The target is a conjectural molybdenum-pterin-binding protein from Thermoproteaceae.

Target sequence: MVVRVKTRVWVDKDGQEIIGPGIYNILKALEETGSIASAARKLGYSYKFIWTYIKKLEDVLGVPLVESRRGGKERGVSELTEVGKLLLSYYENMNKEVEQVVRAWEGKFTELLSHLDQYVSKPSREEEEIPYYEEE

Starting minibinder sequence: MDDEQVADAARIAARPGSLPSFIIDAAAESVGADGFRRLIEAVKREVREEHRAGEISAETRDEQLANLSQLERDVDAWERRNQ

Structure prediction before any mutation:
Amino acid sequence: MVVRVKTRVWVDKDGQEIIGPGIYNILKALEETGSIASAARKLGYSYKFIWTYIKKLEDVLGVPLVESRRGGKERGVSELTEVGKLLLSYYENMNKEVEQVVRAWEGKFTELLSHLDQYVSKPSREEEEIPYYEEE
Amino acid sequence: MDDEQVADAARIAARPGSLPSFIIDAAAESVGADGFRRLIEAVKREVREEHRAGEISAETRDEQLANLSQLERDVDAWERRNQ
Repeated sequence: MVVRVKTRVWVDKDGQEIIGPGIYNILKALEETGSIASAARKLGYSYKFIWTYIKKLEDVLGVPLVESRRGGKERGVSELTEVGKLLLSYYENMNKEVEQVVRAWEGKFTELLSHLDQYVSKPSREEEEIPYYEEE
Repeated sequence: MDDEQVADAARIAARPGSLPSFIIDAAAESVGADGFRRLIEAVKREVREEHRAGEISAETRDEQLANLSQLERDVDAWERRNQ
């Protein structure tokens, strides 16, 4: 028996998602690759989409999340700002704690589901049984 | 946002889950609700093709199609708010 508790966790600021699985994957790919072009290639999305996504998120937050290096070229090198790195770190740490709670409750549901036979009604045995069976 | 960007937004919604409302709004404002729906249908076709090609399981296909159907409902909600 395999019991899984499934979750999706994201953070809203005034009704606007500021980090969740999608935003996390984009910012993480940028941190790992050092450029929007490489992050887009890694994720399988267009450069223009990733750039637009980041810029709209910056508008929601009111602070930059990426900064250009060496002349500010659109497909050039971009680094996460301190805030961009903090968002990743906070989301990662939050998910580690959520995972601990999820594992604990999977254990509790496993215990419950492993003992469901004690809740089987005796009257249902008559309807389920073939004319011949052996009792204890 | 152009058609390619909106299709990418739909691909994110299918795979990692929901999109932020600011991306949904930007996409709908850029291509209109009908344009967004057409691009969502194109991504649904991609998901079905990926399954037919053996690249994803039937369970994954069904989950991604369900997520894209939810995105269509989000587009419908946007349309109602902006009438």

All structures and outcomes here are computed predictions, not measurements.

Should the binder carry p.Arg11Val/p.Arg15Met/p.Glu63Gln, its affinity is predicted to fall sharply below that of the reference (the best design so far, here the starting one). In the reference, binder Arg11 and Arg15 in helix 1 graze target Tyr45, and Glu63 in helix 4 just reaches target Lys6. The mutant cannot be placed reliably on the target. Such light contacts hardly explain the loss, and no single substitution can be blamed.

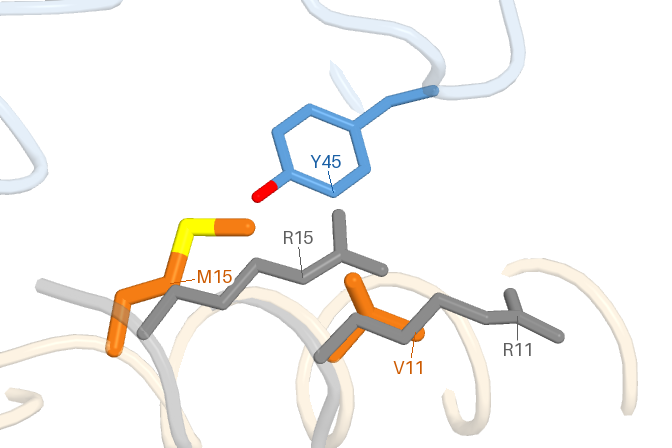
Binder p.Arg11Val/p.Arg15Met overlaid on the reference pose near target Tyr45, with old side chains gray, new ones orange and target residues blue. Throughout, dashed lines are the polar contacts of just the one model drawn; some don't hold up in repeat predictions, and the text doesn't count them.

The binder bearing p.Glu4Met/p.Leu19Tyr/p.Phe22Val is predicted to underperform the reference by a wide margin. Binder Phe22 in helix 2 normally lies against target Lys56, Leu57 and Val60, while Glu4 meets target Ser46 and loop residue Leu19 brushes target Glu17. Valine may be too short to cover the largely hydrophobic patch under Phe22, but the mutant has no dependable bound model, and the other substitutions may contribute.

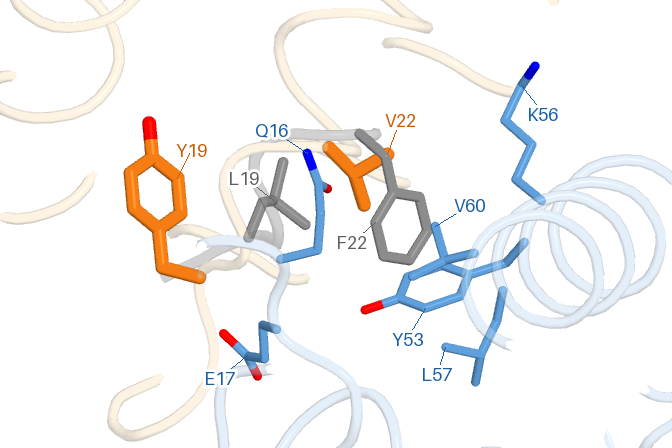
Binder p.Leu19Tyr/p.Phe22Val overlaid on the reference pose, with target Glu17, Lys56, Leu57 and Val60.

The computed affinity of p.Gln5Tyr/p.Pro20Asn/p.Ala26Glu, set against the reference, comes out behind. Binder Gln5 in helix 1 hydrogen-bonds to target Thr52 and the Lys48 backbone. In the binder's loop, Pro20 nestles against target Glu17, Ile23 and Tyr53, and in helix 2 Ala26 meets target Lys56. The mutant alters all these sites together and its placement is uncertain, so the cause stays open.

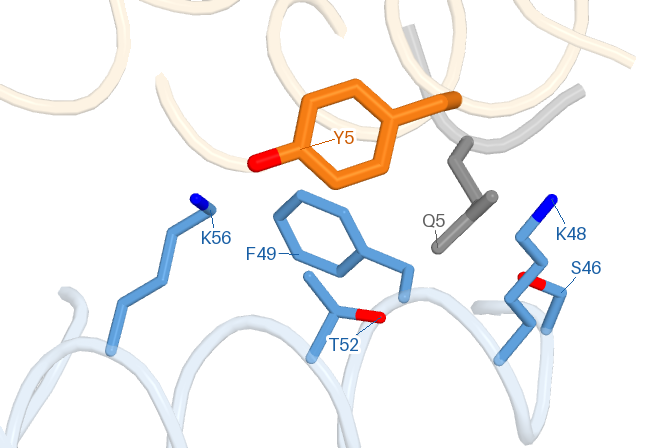
Binder p.Gln5Tyr with target Lys48, Phe49 and Thr52.

For p.Gln5Phe/p.Asp8Ile/p.Leu19Tyr, the predicted binding outlook is strongly negative. Binder Asp8 in helix 1 hydrogen-bonds to both the side chain and backbone of target Ser46, while resting against Tyr45 and Phe49. Isoleucine cannot make those bonds, nor can phenylalanine replace those of binder Gln5. Losing this polar anchoring plausibly explains why no convincing complex emerges, although the loop substitution may also matter.

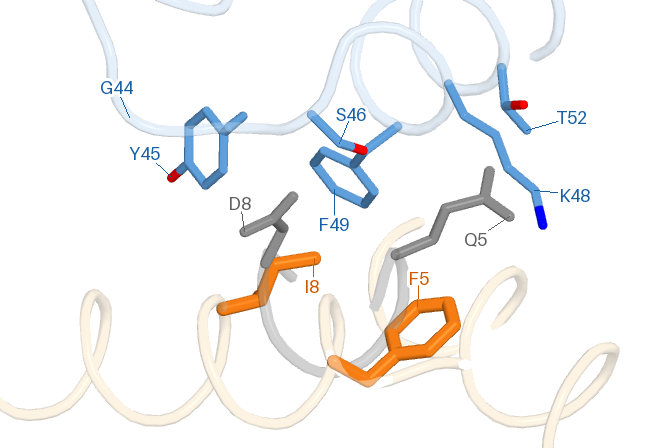
Binder p.Gln5Phe/p.Asp8Ile with target Tyr45, Ser46, Lys48, Phe49 and Thr52.

Next is p.Asp8Arg/p.Ile12Arg/p.Ala26Arg. Predicted call: greatly reduces binding. Besides removing Asp8, this mutant replaces binder Ile12, which sits among target Tyr45, Phe49 and Tyr53, and the small Ala26. No reliable bound arrangement is found. Long, positive side chains could crowd these sites and be repelled by a target surface that already carries Lys48 and Lys56.

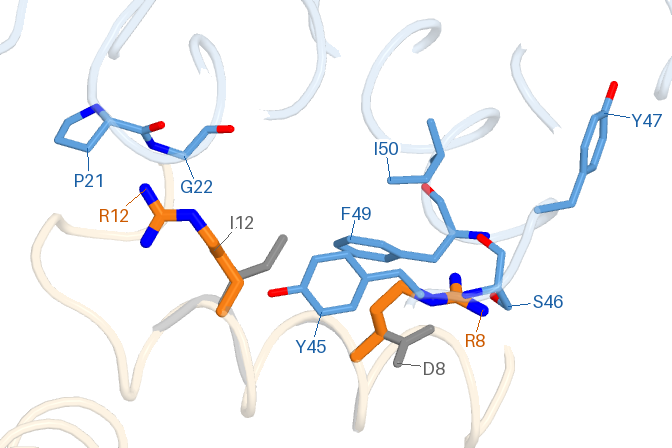
Binder p.Asp8Arg/p.Ile12Arg overlaid on the reference pose, with target Gly22, Tyr45, Ser46 and Phe49.

Should the binder carry p.Asp8Asn/p.Ser18Arg/p.Ala26Gln, its affinity is expected to drop steeply. Asparagine keeps the shape of binder Asp8 but lacks its charge, and may accept hydrogen bonds from target Ser46 less well. The mutant also enlarges Ala26 and puts an arginine at Ser18, a loop residue that skims target Arg8 and Glu17. With its docking uncertain, these effects cannot be separated.

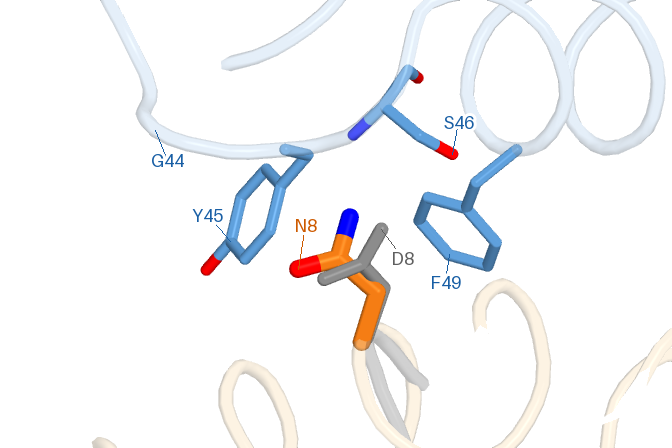
Binder p.Asp8Asn overlaid on the reference pose, with target Gly44, Tyr45, Ser46 and Phe49.

The binder bearing p.Ile12Gln is predicted to outperform the reference by far, and becomes the new reference. Isoleucine at this helix 1 position offers only nonpolar contact with target Tyr45, Phe49 and Tyr53. Glutamine gives up Phe49 but stays against both tyrosines, reaches target Gly22, and hydrogen-bonds to the Gly22 backbone and to Tyr53. An aromatic site can thus offer polar partners too, and a longer, more flexible side chain seems better able to reach them.

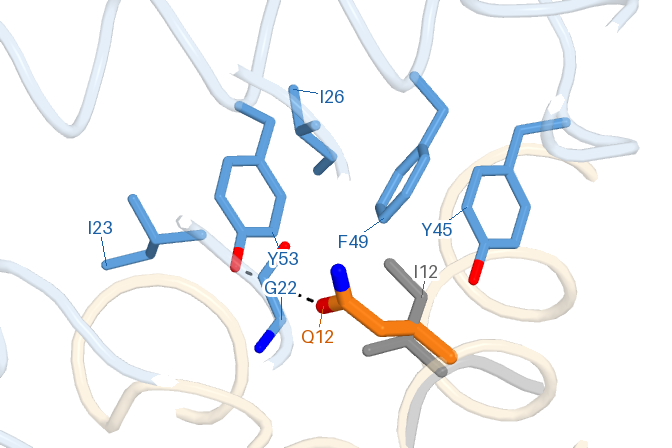
Binder p.Ile12Gln with target Gly22, Tyr45, Phe49 and Tyr53.

The modelled affinity of p.Ser69Asp, set against the reference, comes out about even. Binder position 69 lies in helix 4, where neither serine nor aspartate makes lasting contact with the target. The added charge apparently has no partner there, and the substitution is not kept.

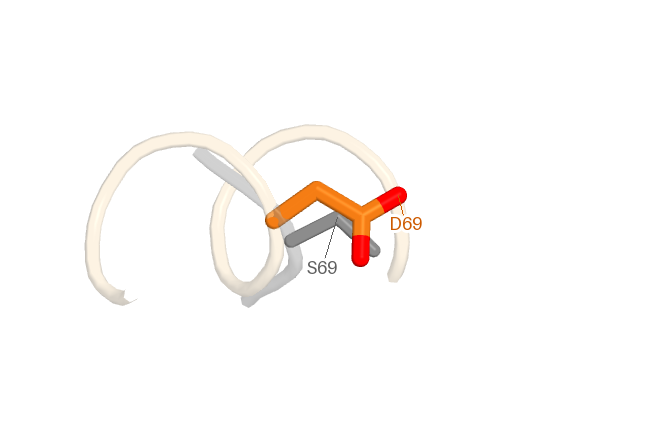
Binder p.Ser69Asp, with no target residue near enough to draw.

For p.Asp3Glu/p.Phe22Tyr/p.Asp74Leu, the predicted binding outlook is positive, and all three substitutions enter the reference. Binder Tyr22 preserves the ring's contact with target Lys56, Leu57 and Val60, trades target Ile23 for Gln16, and adds a hydrogen bond to the Glu17 backbone. Elsewhere, binder Ile23 gains contact with target Lys56, and binder Gln12 loses its packing against target Gly22 while keeping the hydrogen bond. Binder positions 3 and 74 do not steadily engage the target before or after, so the new hydroxyl is the likeliest contributor, though no mutant isolates it.

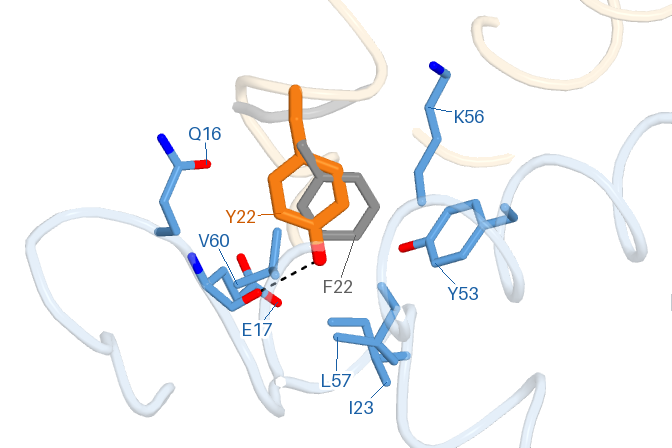
Binder p.Phe22Tyr with target Gln16, Glu17, Lys56, Leu57 and Val60.

Next is p.Gln12Ile. Predicted call: reduces binding. Restoring isoleucine recovers contact with target Phe49 but forfeits the hydrogen bonds to Gly22 and Tyr53. Binder Arg15 also loses its packing against target Tyr45, as does binder Pro20 against target Ile23. A new salt bridge from binder Glu63 to target Lys6 apparently does not compensate, and Gln12 stays.

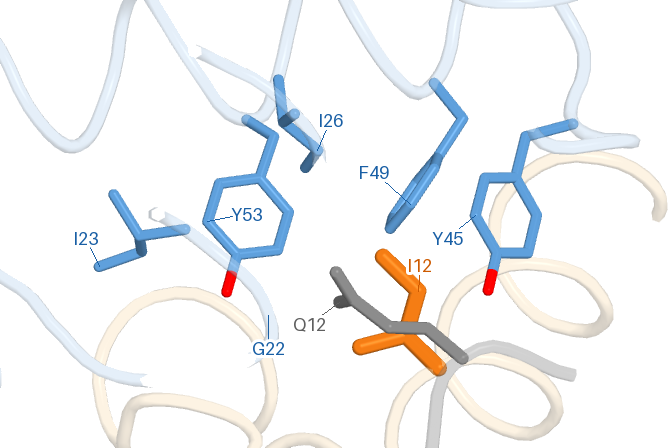
Binder p.Gln12Ile with target Gly22, Ile23, Tyr45, Phe49 and Tyr53.

Should the binder carry p.Gln5Glu, its affinity is predicted to hold roughly steady. Glutamate still lies against target Lys48 and Phe49 and hydrogen-bonds to Thr52, but the bond to the Lys48 backbone disappears. Either that bond matters little or a negative charge near the lysine offsets its loss. The reference keeps Gln5.

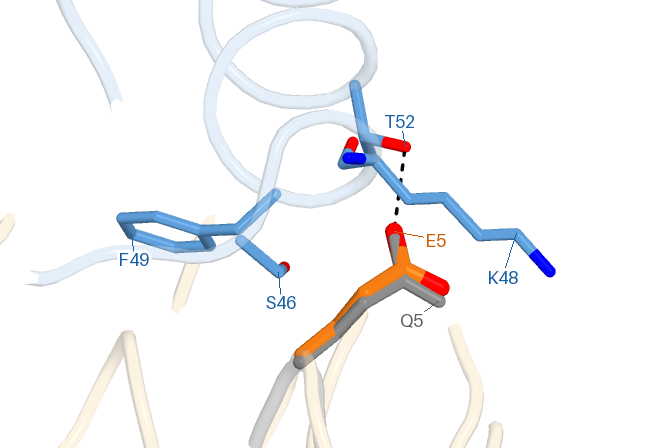
Binder p.Gln5Glu with target Ser46, Lys48, Phe49 and Thr52.

The binder bearing p.Asp8Asn/p.Pro20Asn/p.Ala26Arg is predicted to fall far short of the reference. It neutralizes the partner of target Ser46, removes the rigid proline beside target Tyr53, and brings a positive charge next to target Lys56. Any of these could explain the lack of a trustworthy bound model. Asn8 and Asn20 each appear in an earlier unfavorable mutant, but never alone.

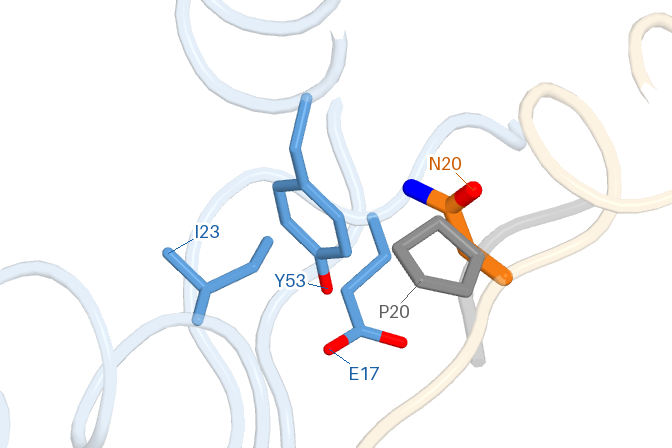
Binder p.Pro20Asn overlaid on the reference pose, with target Glu17, Ile23 and Tyr53.

The computed affinity of p.Ala9Arg comes out far behind that of the reference. The methyl group of binder Ala9, in helix 1, sits against the ring of target Phe49, whereas the arginine mutant finds no dependable fit. This substitution acts alone, so the position is clearly sensitive. The helix probably approaches the ring too closely to admit a long, charged side chain.

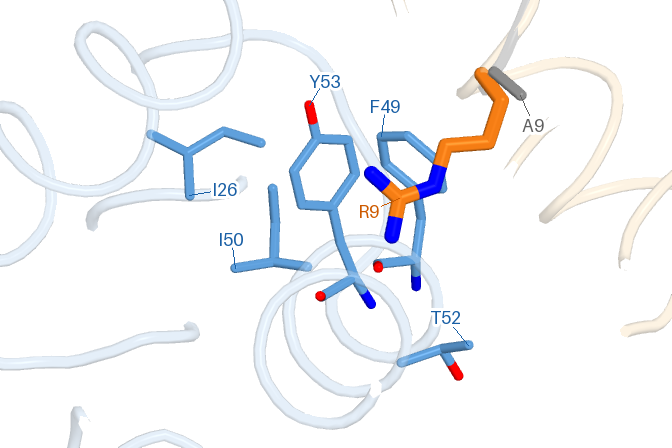
Binder p.Ala9Arg overlaid on the reference pose, with target Phe49, Thr52 and Tyr53.

For p.Gln12Leu, the predicted binding outlook is neutral, and Gln12 is retained. Leucine loses the hydrogen bonds but fits against target Gly22, Ile26, Tyr45, Phe49 and Tyr53, while binder Arg15 loses its packing against Tyr45. Broader nonpolar contact can apparently stand in for the polar bonds. Unlike isoleucine, both leucine and glutamine are unbranched at the beta carbon and reach Gly22, which suggests that shape matters more here than polarity.

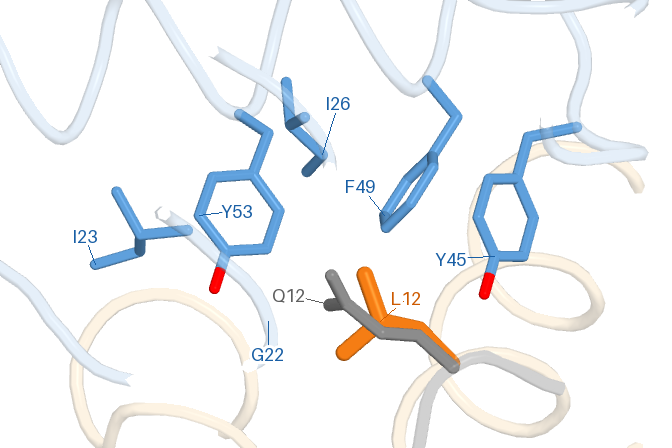
Binder p.Gln12Leu with target Gly22, Ile26, Tyr45, Phe49 and Tyr53.

Next is p.Arg15Tyr. Predicted call: weakens binding. In the current reference, binder Arg15 lies along target Tyr45 and hydrogen-bonds to it and to the Leu43 backbone. Tyrosine only grazes Tyr45, and binder Gln12 also loses its bond to target Tyr53. A rigid ring seems unable to match arginine's reach and its spread of hydrogen-bond donors, so Arg15 stays.

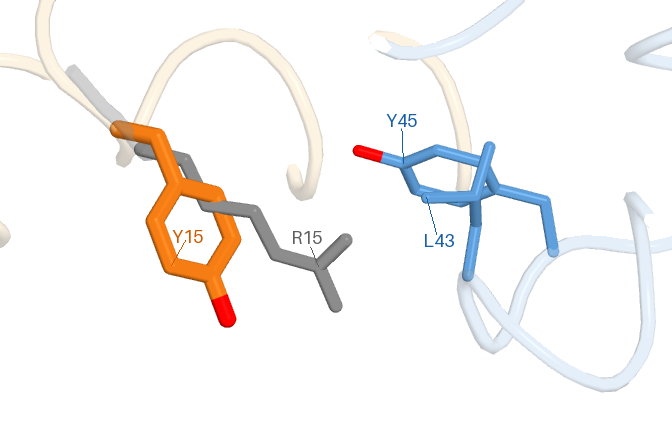
Binder p.Arg15Tyr with target Leu43 and Tyr45.

Should the binder carry p.Asp8Tyr, its affinity is predicted to fall sharply. The compact carboxylate that holds target Ser46 gives way to a bulky ring, and the mutant cannot be positioned with confidence. Although target Tyr45 and Phe49 flank the site, it appears to need a small, charged hydrogen-bond acceptor more than another aromatic. That reading also fits the combined mutants with isoleucine, arginine or asparagine here.

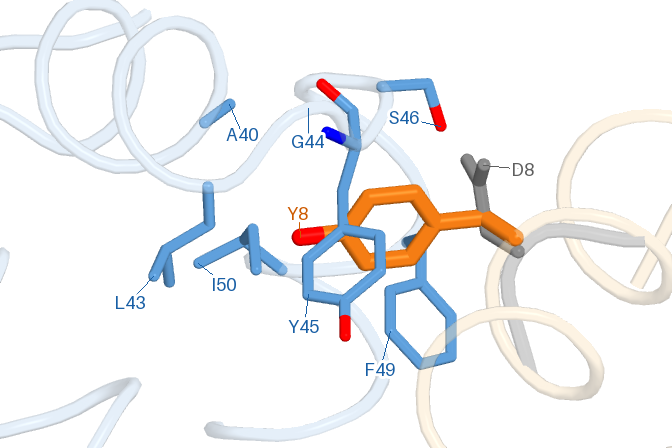
Binder p.Asp8Tyr overlaid on the reference pose, with target Gly44, Tyr45, Ser46 and Phe49.

The binder bearing p.Ala26Gly is predicted to underperform the reference. Binder Ala26 rests its methyl group on target Lys56, and glycine leaves only a faint contact. Glycine also tends to destabilize helices, so the cost may come from lost packing, a looser helix 2, or both. Alanine is kept.

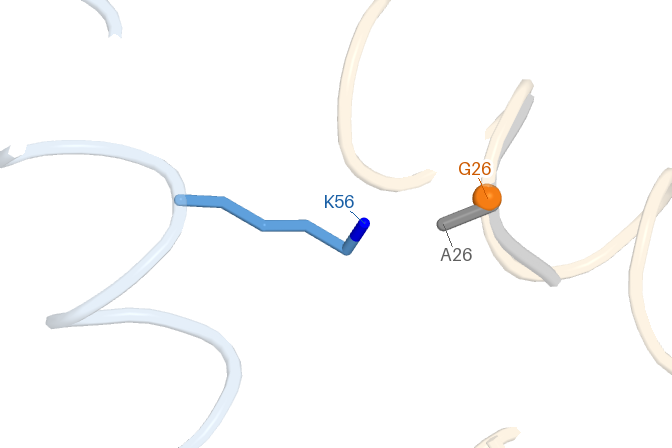
Binder p.Ala26Gly with target Lys56.

The modelled affinity of p.Pro16Phe, set against the reference, comes out ahead, and the substitution is adopted. Binder Pro16, at the end of helix 1, scarcely reaches target Pro21, whereas phenylalanine spreads over Pro21, Gly22 and Asn25. Binder Gln12 rearranges its contacts, leaving target Tyr53 to meet Ile26 and Phe49 and hydrogen-bond to Tyr45, and binder Ser18 loses a bond to target Glu17. The gain probably comes from the ring covering surface that proline leaves open.

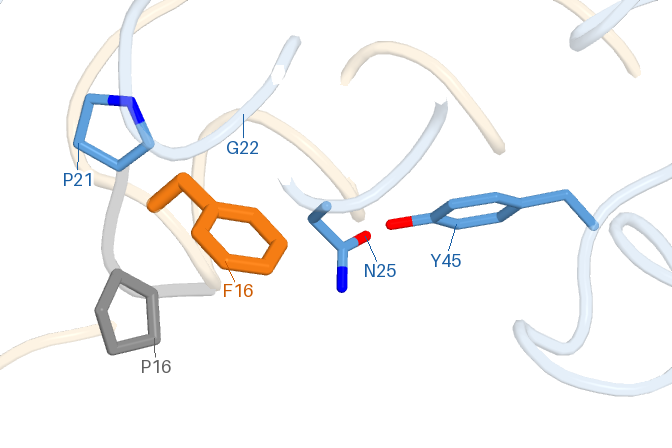
Binder p.Pro16Phe with target Pro21, Gly22, Asn25 and Tyr45.

The best design overall carries p.Asp3Glu/p.Ile12Gln/p.Pro16Phe/p.Phe22Tyr/p.Asp74Leu. It is predicted to bind far better than the starting design, and its interface is modelled with confidence.

Final sequence: MDEEQVADAARQAARFGSLPSYIIDAAAESVGADGFRRLIEAVKREVREEHRAGEISAETRDEQLANLSQLERLVDAWERRNQ

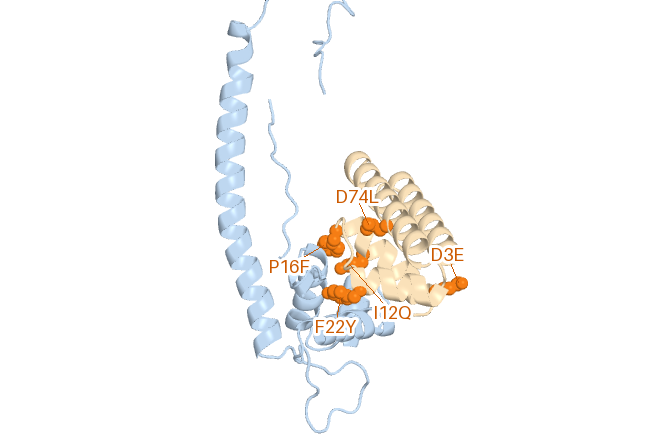
The whole final complex, with the target pale blue, the binder pale orange and side chains that differ from the start as orange spheres.

The predictions favor a binder that lays helix 1 across target Tyr45, Ser46 and Phe49. Along that helix, they favor aspartate at 8 to hydrogen-bond with Ser46, a small alanine at 9 against Phe49, and arginine at 15 to reach Tyr45 and the target Leu43 backbone. Binder position 12 does better with glutamine or leucine than with isoleucine, and position 16 benefits from an aromatic ring over target Pro21, Gly22 and Asn25. Binder position 5 accepts glutamine or glutamate, both bonding to target Thr52.

In helix 2, the favored design has tyrosine at 22, covering target Lys56, Leu57 and Val60 while bonding to the Glu17 backbone, and alanine at 26. It keeps Pro20 in the preceding loop. The evidence for binder positions 20 and 22 comes only from combined substitutions, and positions 3, 69 and 74 show no direct role at the interface.

The predictions argue against bulk at binder positions 8 and 9, isoleucine at 12, tyrosine at 15 and glycine at 26. With less certainty, they also disfavor removing the charge at 8, shrinking the side chain at 22, and placing arginine at 12 or long side chains at 26.